Student: The target is a DUF5071 domain-containing protein from Undibacterium: MTAAGPVAAVPILEGLFIWLQDINYPIARLIADFLVTVGDPLIPHIKKILRSNDQPWIEFVLDYVVAQLAPEHIHALKAELNQLAMTGMSESGVTAIRIGASVGIWDQKTLNWMLDNNIRACEEFLLELKALKAEASREQQV

The starting design is a 74-residue minibinder: SPGDLPVPERLARLHAVYREGYRQGASEAELARVANTYFTPEDQKAEVRKVLAVLRADPGADPELIAAHEEALQ

Modelled complex:
């Protein structure tokens, strides 16, 4: 039984991941369906993308590749998922938490702490917006 | 012409076009039309053929995945 993907894929993997910079490219989903089958050789490429600043690329790779991987491959990305989860107030952070929780990367105490940290960041931002809205409404009452 | 550039450069420029389109609220159809100026159907099929070659060389490959890639070449 072959648990890893074919070694023949290794030379083309970097080029294939570029097609995931936007899932709306016509062949992007078809390429993602292939990538999820590759196994261990995939992991360094995913790590590089998750560490980048290209948020759309990160989101598409999380949604269409990482979320579909076998648990042992998701576990190999724990450091990158941790970093995303700890950023606070980000869509990629929420997605990282969802994926890691689905395969048990974190114990319950850690998961609760990550969620509370993200909730607190959102609450602080919400309070700032409410204050701005209240200020704008007072100006309109003239 | 966009089609004259090397593939990595075309993808980078198309990525920038997509980011600008999202910022301006462009429709999926508008973005797809622009994408086709950078990559013809034949360019995209060339990428699918690379994947299919790997799949066909792998005795463990999922037949449904092979069939999906073959369908994309028609």
């Amino acid at each position: 039984m072959t648990a890893a993907g074919p070694v023949a894929a290794v030379p083309i993997l970097e080029g294939l991941f570029i097609w995931l910079q936007d899932i709306n490219y016509p062949i992007a989903r078809l390429i993602a369906d292939f990538l999820v089958t590759v196994g261990d050789p995939l992991i360094p490429h995913i790590k590089k993308i998750l560490r980048s600043n290209d948020q759309p690329w990160i989101e598409f790779v999380l949604d269409y590749v990482v979320a579909q991987l076998a648990p042992e491959h998701i576990h190999a990305l724990k450091a990158e998922l941790n970093q995303l989860a700890m950023t606070g107030m980000s869509e990629s952070g929420v997605t990282a938490i969802r994926i890691g929780a689905s395969v048990g990367i974190w114990d319950q105490k850690t998961l609760n702490w990550m969620l509370d940290n993200n909730i607190r960041a959102c609450e602080e931002f919400l309070l700032e917006l409410k204050a701005l809205k209240a200020e704008a409404s007072r100006e309109q009452q003239v | 012409s966009p089609g004259d550039l090397p593939v990595p450069e075309r993808l980078a420029r198309l990525h920038a076009v997509y980011r600008e389109g999202y910022r301006q609220g462009a429709s999926e159809a508008e973005l797809a039309r622009v994408a086709n100026t950078y990559f013809t159907p034949e360019d995209q099929k060339a990428e699918v053929r690379k994947v299919l070659a790997v799949l066909r060389a792998d005795p463990g490959a999922d037949p449904e995945l092979i069939a999906a890639h073959e369908e994309a070449l028609q």

How does it sit?

Tutor: All structures and binding effects here come from computation, not measurement. Binder helix 1 lies along the target's Ile18 to Tyr25 stretch. Helix 3 covers a hydrophobic patch including target Leu16, Trp19, Ile27 and Phe34, while helix 4 reaches target Leu30 and Asp33. Each mutant is compared with the reference, the best design so far.

Student: Is F39Y+V51P worth keeping?

Tutor: No, predicted binding declines sharply, with no reliable pose. Binder loop residue Phe39 rests on target Trp19, and binder Val51 on target Leu16 and Phe34. Proline probably distorts helix 3, though the tyrosine may also contribute.

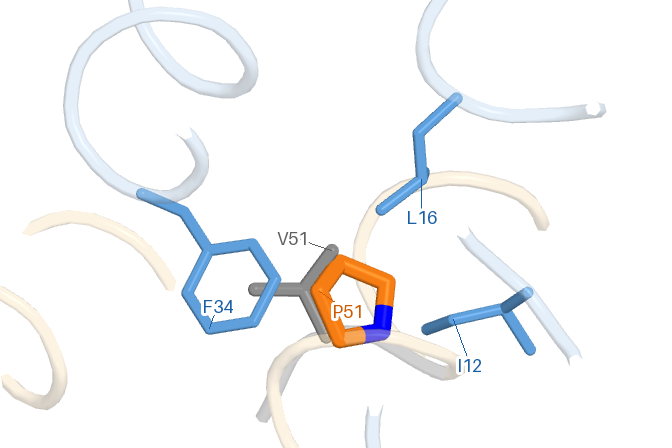
V51P overlaid on the reference pose, old side chain gray and new orange, with target Ile12, Leu16 and Phe34 blue. Dashes in these pictures mark polar contacts in a single prediction; the text goes by what most predictions agree on, which may be fewer bonds.

Student: Does Y18L+F39Y make the binder stick better?

Tutor: No, modelled binding is far worse, and placement becomes uncertain. Binder Tyr18 lies against target Asp22, Asn24 and Tyr25, a loop that may prefer a polar aromatic to leucine. F39Y remains a suspect too.

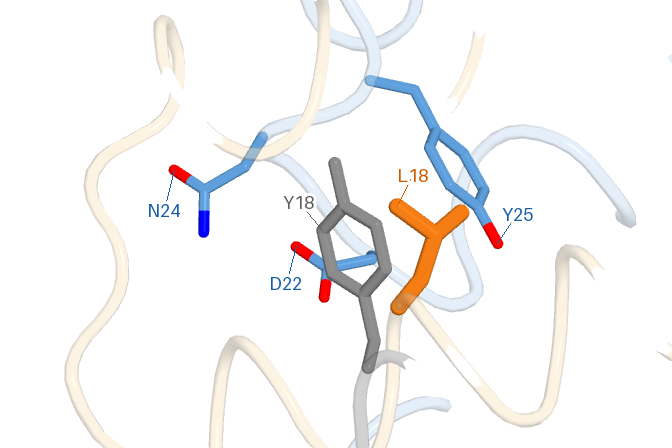
Y18L overlaid on the reference pose, with target Asp22, Asn24 and Tyr25.

Student: Does Q44T+K50H give a better or worse binder?

Tutor: A far worse one is predicted, without a dependable pose. In helix 3, Gln44 contacts target Trp19, Pro26 and Ile27, while binder Lys50 only grazes target Ile12. Short, branched threonine may reach poorly and weaken the helix.

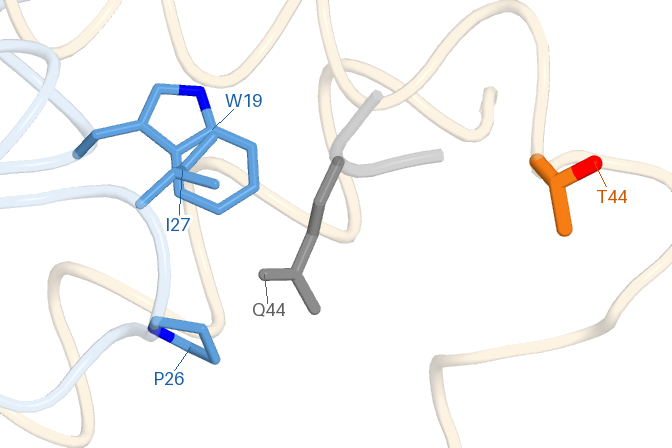
Q44T overlaid on the reference pose, with target Trp19, Pro26 and Ile27.

Student: Is Q44L+V51L bad news for binding?

Tutor: No, predicted binding improves greatly, and this becomes the reference. Binder Leu44 keeps glutamine's partners, target Trp19, Pro26 and Ile27, but offers these nonpolar groups hydrocarbon instead of an amide. Binder Leu51 retains target Leu16 and Phe34 and also reaches Ile31. Both plausibly improve hydrophobic burial, though their contributions cannot be separated.

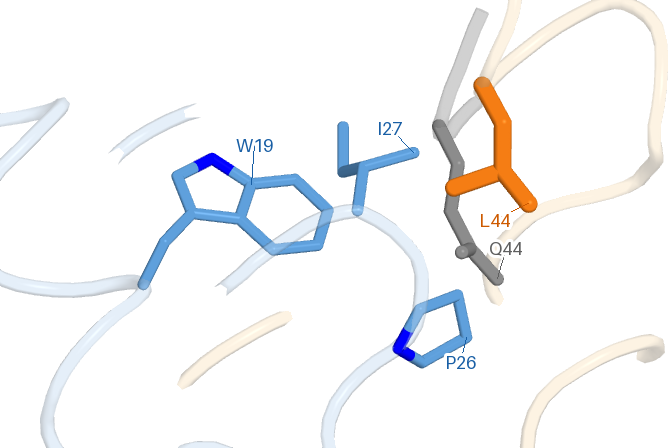
Q44L with target Trp19, Pro26 and Ile27.

Student: What happens to affinity with Y22E+D58I?

Tutor: Predicted affinity falls steeply, leaving no trustworthy pose. Binder Tyr22 hydrogen-bonds to target Asp22 and Asn24, and glutamate could repel that aspartate. Binder Asp58 touches target Gly5 and Pro6 from a loop that isoleucine might disturb.

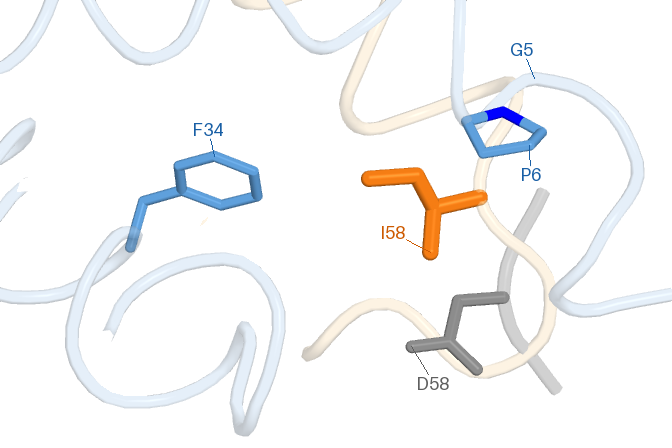
D58I with target Gly5, Pro6 and Phe34.

Student: Would H15L+L51F be worth adopting?

Tutor: No, computed binding declines greatly, and the pose is unresolved. Leucine's side chain cannot hydrogen-bond, which may matter where binder His15 bonds to target Tyr25. Phenylalanine may crowd the pocket formed by target Leu16, Ile31 and Phe34.

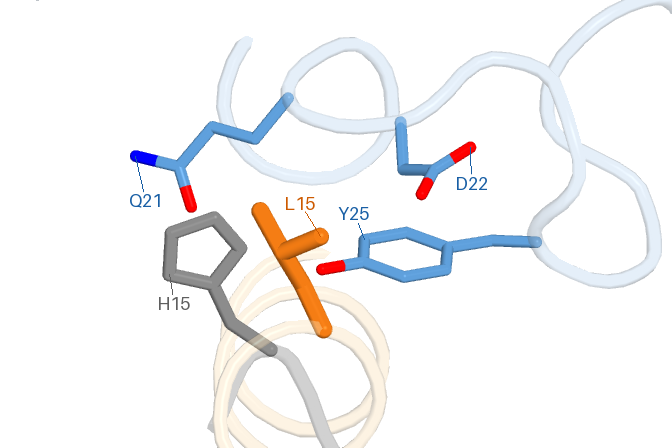
H15L overlaid on the reference pose, with target Gln21, Asp22 and Tyr25.

Student: Does A68R+H69W tighten binding?

Tutor: No, binding is predicted to be far worse, with no clear placement. In helix 4, Ala68 skims target Leu30 and binder His69 rests against it. Both replacements are larger, so crowding is possible.

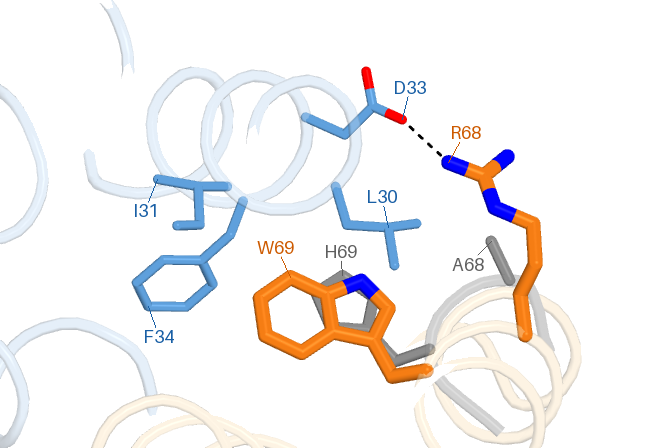
A68R+H69W with target Leu30, Ile31, Asp33 and Phe34.

Student: Is the binder better or worse with R19L+L51R?

Tutor: Far worse in the prediction, which yields no credible pose. Binder Arg19 has no lasting contact in this reference, whereas Leu51 fills the hydrophobic pocket. Burying a charge there is the likelier problem.

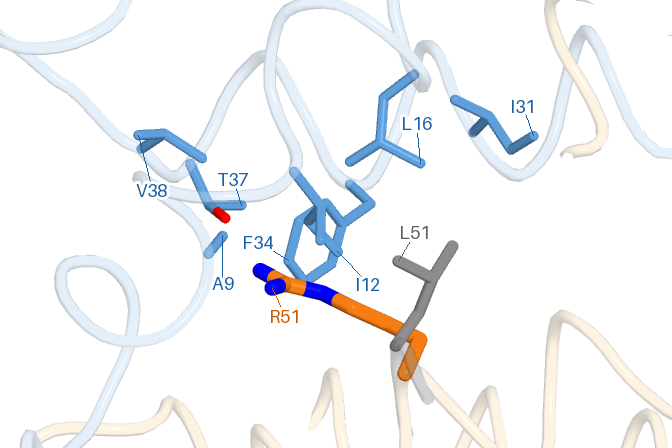
L51R overlaid on the reference pose, with target Ala9, Ile12, Leu16, Ile31, Phe34, Thr37 and Val38.

Student: Does L51G+L65V hurt?

Tutor: Yes, modelled binding suffers badly, and the pose is uncertain. Glycine would empty that pocket and could loosen helix 3. Valine shortens binder Leu65, which lies against target Asp33.

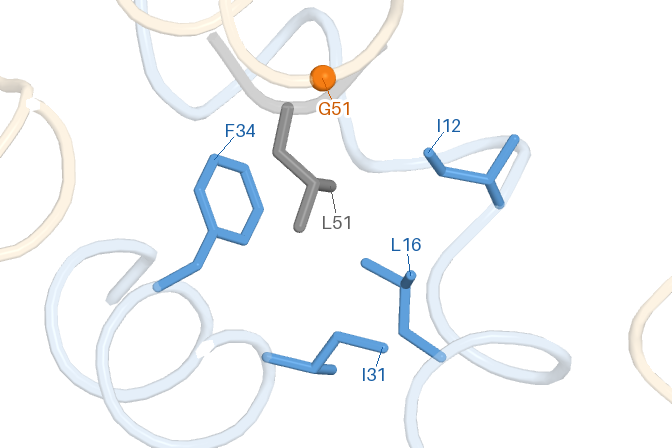
L51G overlaid on the reference pose, with target Ile12, Leu16, Ile31 and Phe34.

Student: How does affinity respond to V54L+L65D?

Tutor: It is expected to fall sharply, and no firm pose emerges. Binder Val54 fits against target Gly5, Ala8 and Phe34, perhaps leaving little room for leucine. Binder Asp65 would put a like charge beside target Asp33.

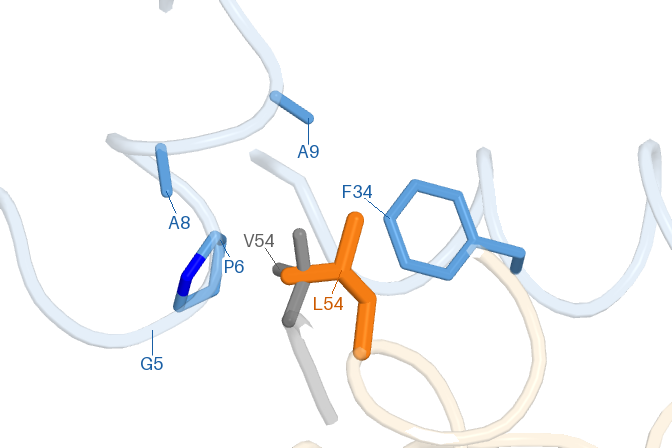
V54L overlaid on the reference pose, with target Gly5, Pro6, Ala8, Ala9 and Phe34.

Student: Is A35S+L51I one to keep?

Tutor: Not especially; predicted binding barely changes, so the reference stays. In helix 2, Ser35 touches target Pro26 as alanine does. Binder Ile51 keeps target Leu16, Ile31 and Phe34, suggesting that the pocket accepts either aliphatic shape of this size.

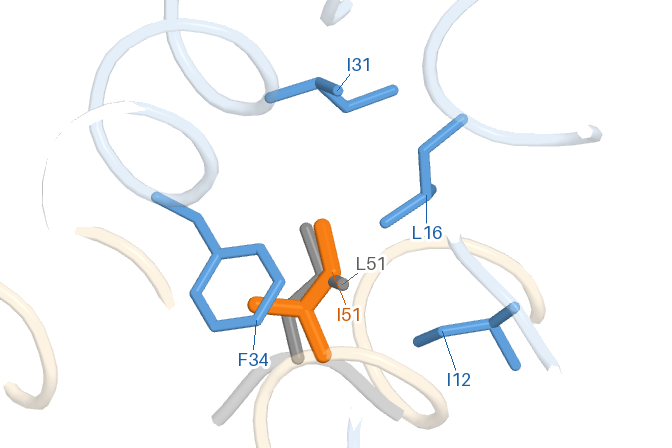
L51I with target Ile12, Leu16, Ile31 and Phe34.

Student: Does L14Q+L44A improve the grip?

Tutor: No, computed binding is far worse. Binder Gln14 keeps leucine's contact with target Tyr25 and adds a hydrogen bond. But binder Ala44 loses target Trp19 and Pro26, retaining only Ile27, and helix 1 sheds contacts with the target loop. The lost packing probably outweighs the new bond.

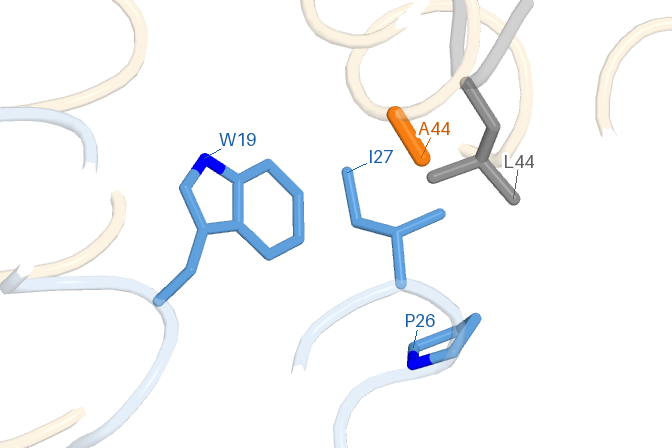
L44A with target Trp19, Pro26 and Ile27.

Student: Better or worse with F39V+A57H?

Tutor: Much worse, by prediction, with no settled pose. Valine removes the ring that binder Phe39 sets against target Trp19. Histidine adds bulk where binder Ala57 brushes target Ala4 and Gly5. Either could be responsible.

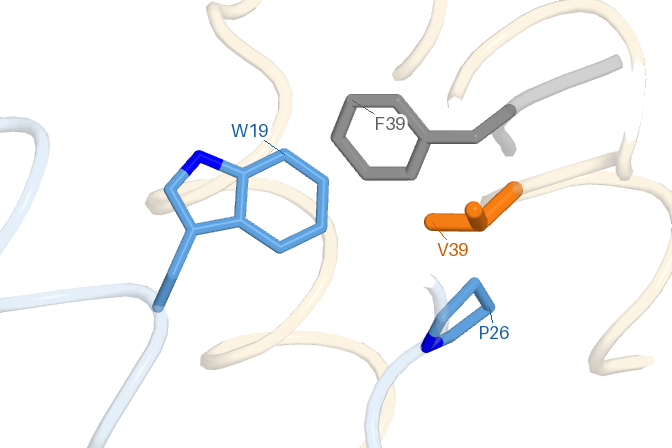
F39V overlaid on the reference pose, with target Trp19 and Pro26.

Student: Is L65Y+H69W bad news?

Tutor: Yes, predicted binding drops greatly, and placement is unreliable. Large rings replace binder Leu65, beside target Asp33, and binder His69, beside target Leu30. Tryptophan again accompanies a loss, so it may be too big here.

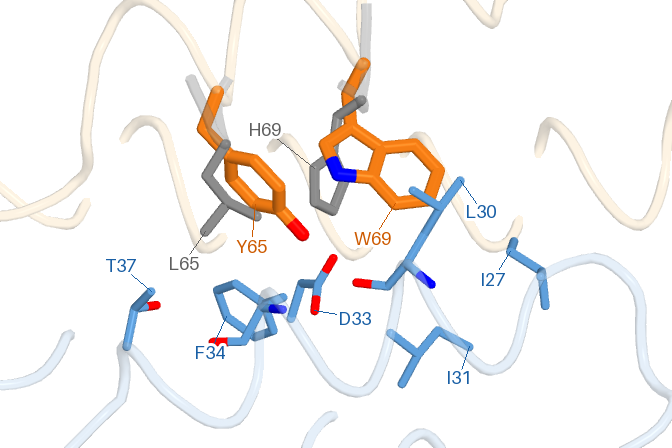
L65Y+H69W with target Ile27, Leu30, Ile31, Asp33, Phe34 and Thr37.

Student: What does A35F+A68R do to affinity?

Tutor: Predicted affinity rises, making this the reference. Binder Phe35 extends alanine's contact with target Pro26 to the aromatic Trp19 and Tyr25. Binder Arg68 trades a glancing touch on target Leu30 for a salt bridge with target Asp33. Binder His15 and Arg19 also gain polar links to target Asp54. Either mutation may help, and the earlier A68R+H69W loss now points more toward tryptophan.

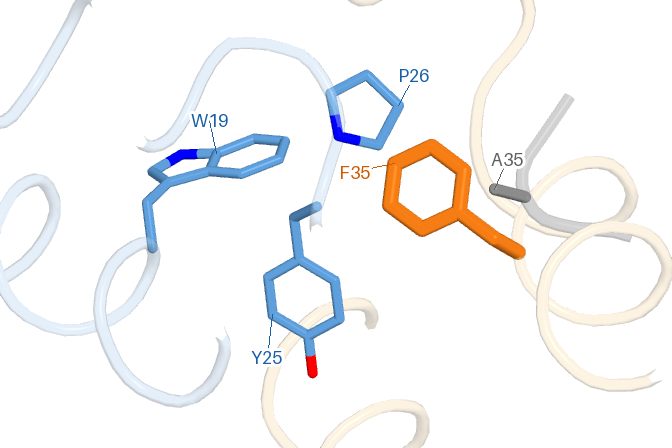
A35F with target Trp19, Tyr25 and Pro26.

Student: Would L55F+A72T be worth keeping?

Tutor: No, modelled binding declines steeply, without a convincing pose. Binder Leu55 meets target Phe34, where a rigid ring may not fit. Binder Ala72 hardly reaches target Leu30, but threonine could destabilize helix 4.

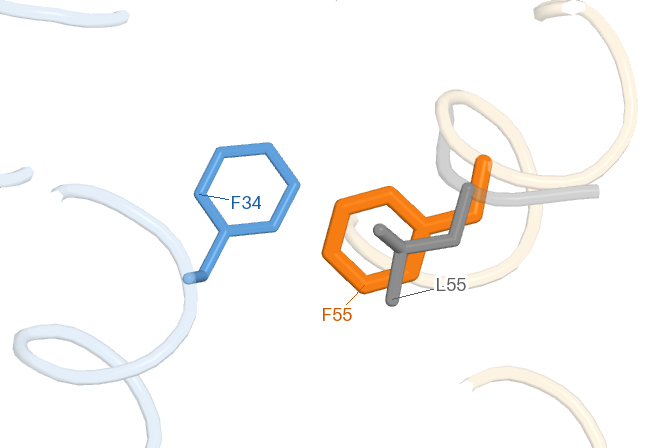
L55F overlaid on the reference pose, with target Phe34.

Student: Does F39W+R68M make it stick better?

Tutor: No, predicted binding is far worse, and the pose is in doubt. Methionine cannot form binder Arg68's salt bridge with target Asp33, and tryptophan may be oversized where binder Phe39 meets target Trp19.

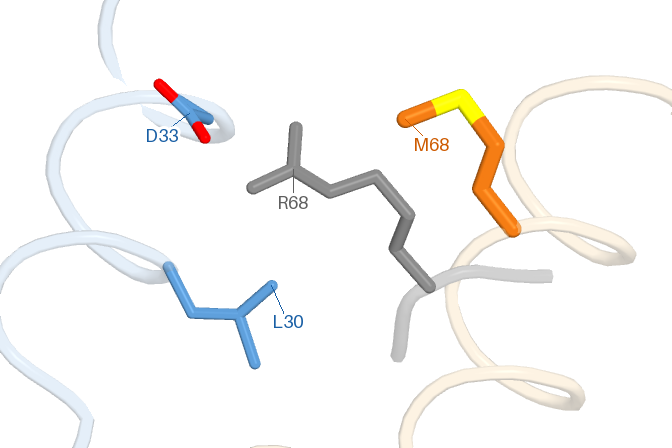
R68M overlaid on the reference pose, with target Leu30 and Asp33.

Student: Does L11R+A61G make a better or worse binder?

Tutor: A worse one is predicted. In helix 1, Arg11 keeps leucine's contacts with target Ile18 and Trp19 and adds Gly15, but its charge may suit that nonpolar surface poorly. Binder position 61 stays clear of the target, though glycine could loosen its loop.

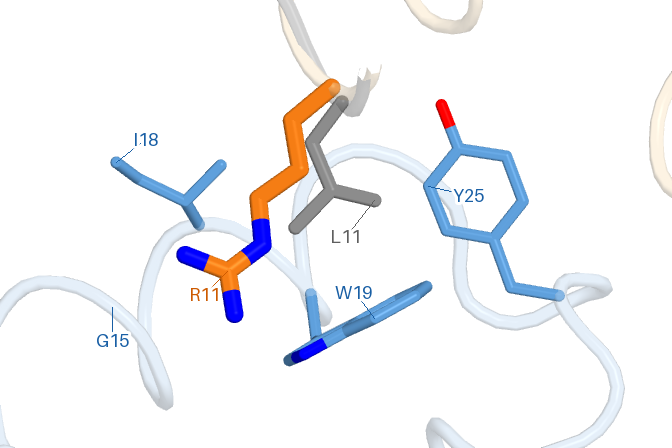
L11R with target Gly15, Ile18, Trp19 and Tyr25.

Student: What happens to affinity with R19K+H69F?

Tutor: Computed affinity holds steady, so the reference stays. Binder Lys19 loses arginine's hydrogen bond to the target Gln21 backbone, salt bridge with target Asp54 and contact with target Pro56. Binder Phe69 keeps target Leu30 and adds Phe34. The effects may cancel, or both may be small.

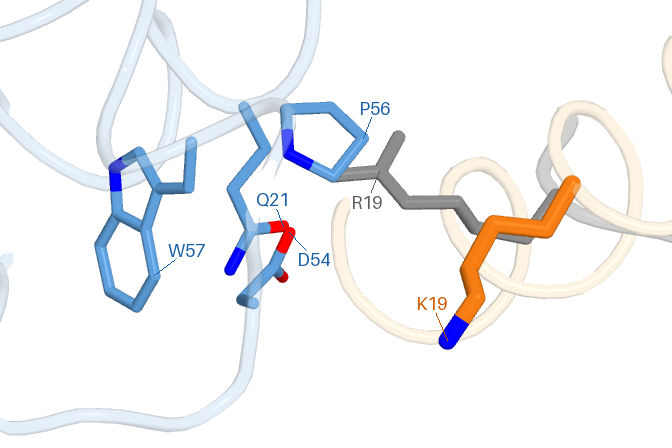
R19K with target Gln21, Asp54, Pro56 and Trp57.

Student: Which design comes out best?

Tutor: The one carrying A35F+Q44L+V51L+A68R, predicted to bind far better than the start, with a confidently modelled interface: SPGDLPVPERLARLHAVYREGYRQGASEAELARVFNTYFTPEDLKAEVRKLLAVLRADPGADPELIARHEEALQ

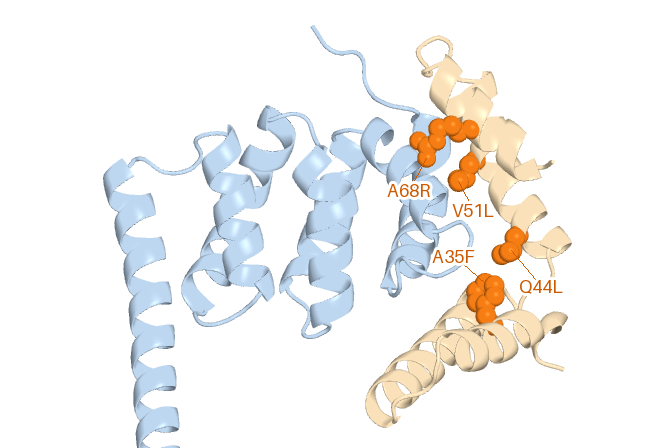
The final complex, target pale blue and binder pale orange, with side chains that differ from the start as orange spheres.

Student: What does this target want from a binder?

Tutor: The predictions favor a hydrophobic center on helix 3: leucine at 44 against target Trp19, Pro26 and Ile27, and leucine or isoleucine at 51 against target Leu16, Ile31 and Phe34. Around it they favor binder Leu11, Phe35 and Phe39 on target Trp19, binder Tyr18 and Tyr22 along the target's Asp22 loop, and binder Arg68 opposite target Asp33.

They disfavor mutants with alanine or threonine at binder position 44, proline, glycine, arginine or phenylalanine at 51, extra bulk at 54 or 55, tryptophan at 69, acids at 22 or 65, or the tested replacements for Phe39. Because the mutations come in pairs, each single-position preference remains an inference.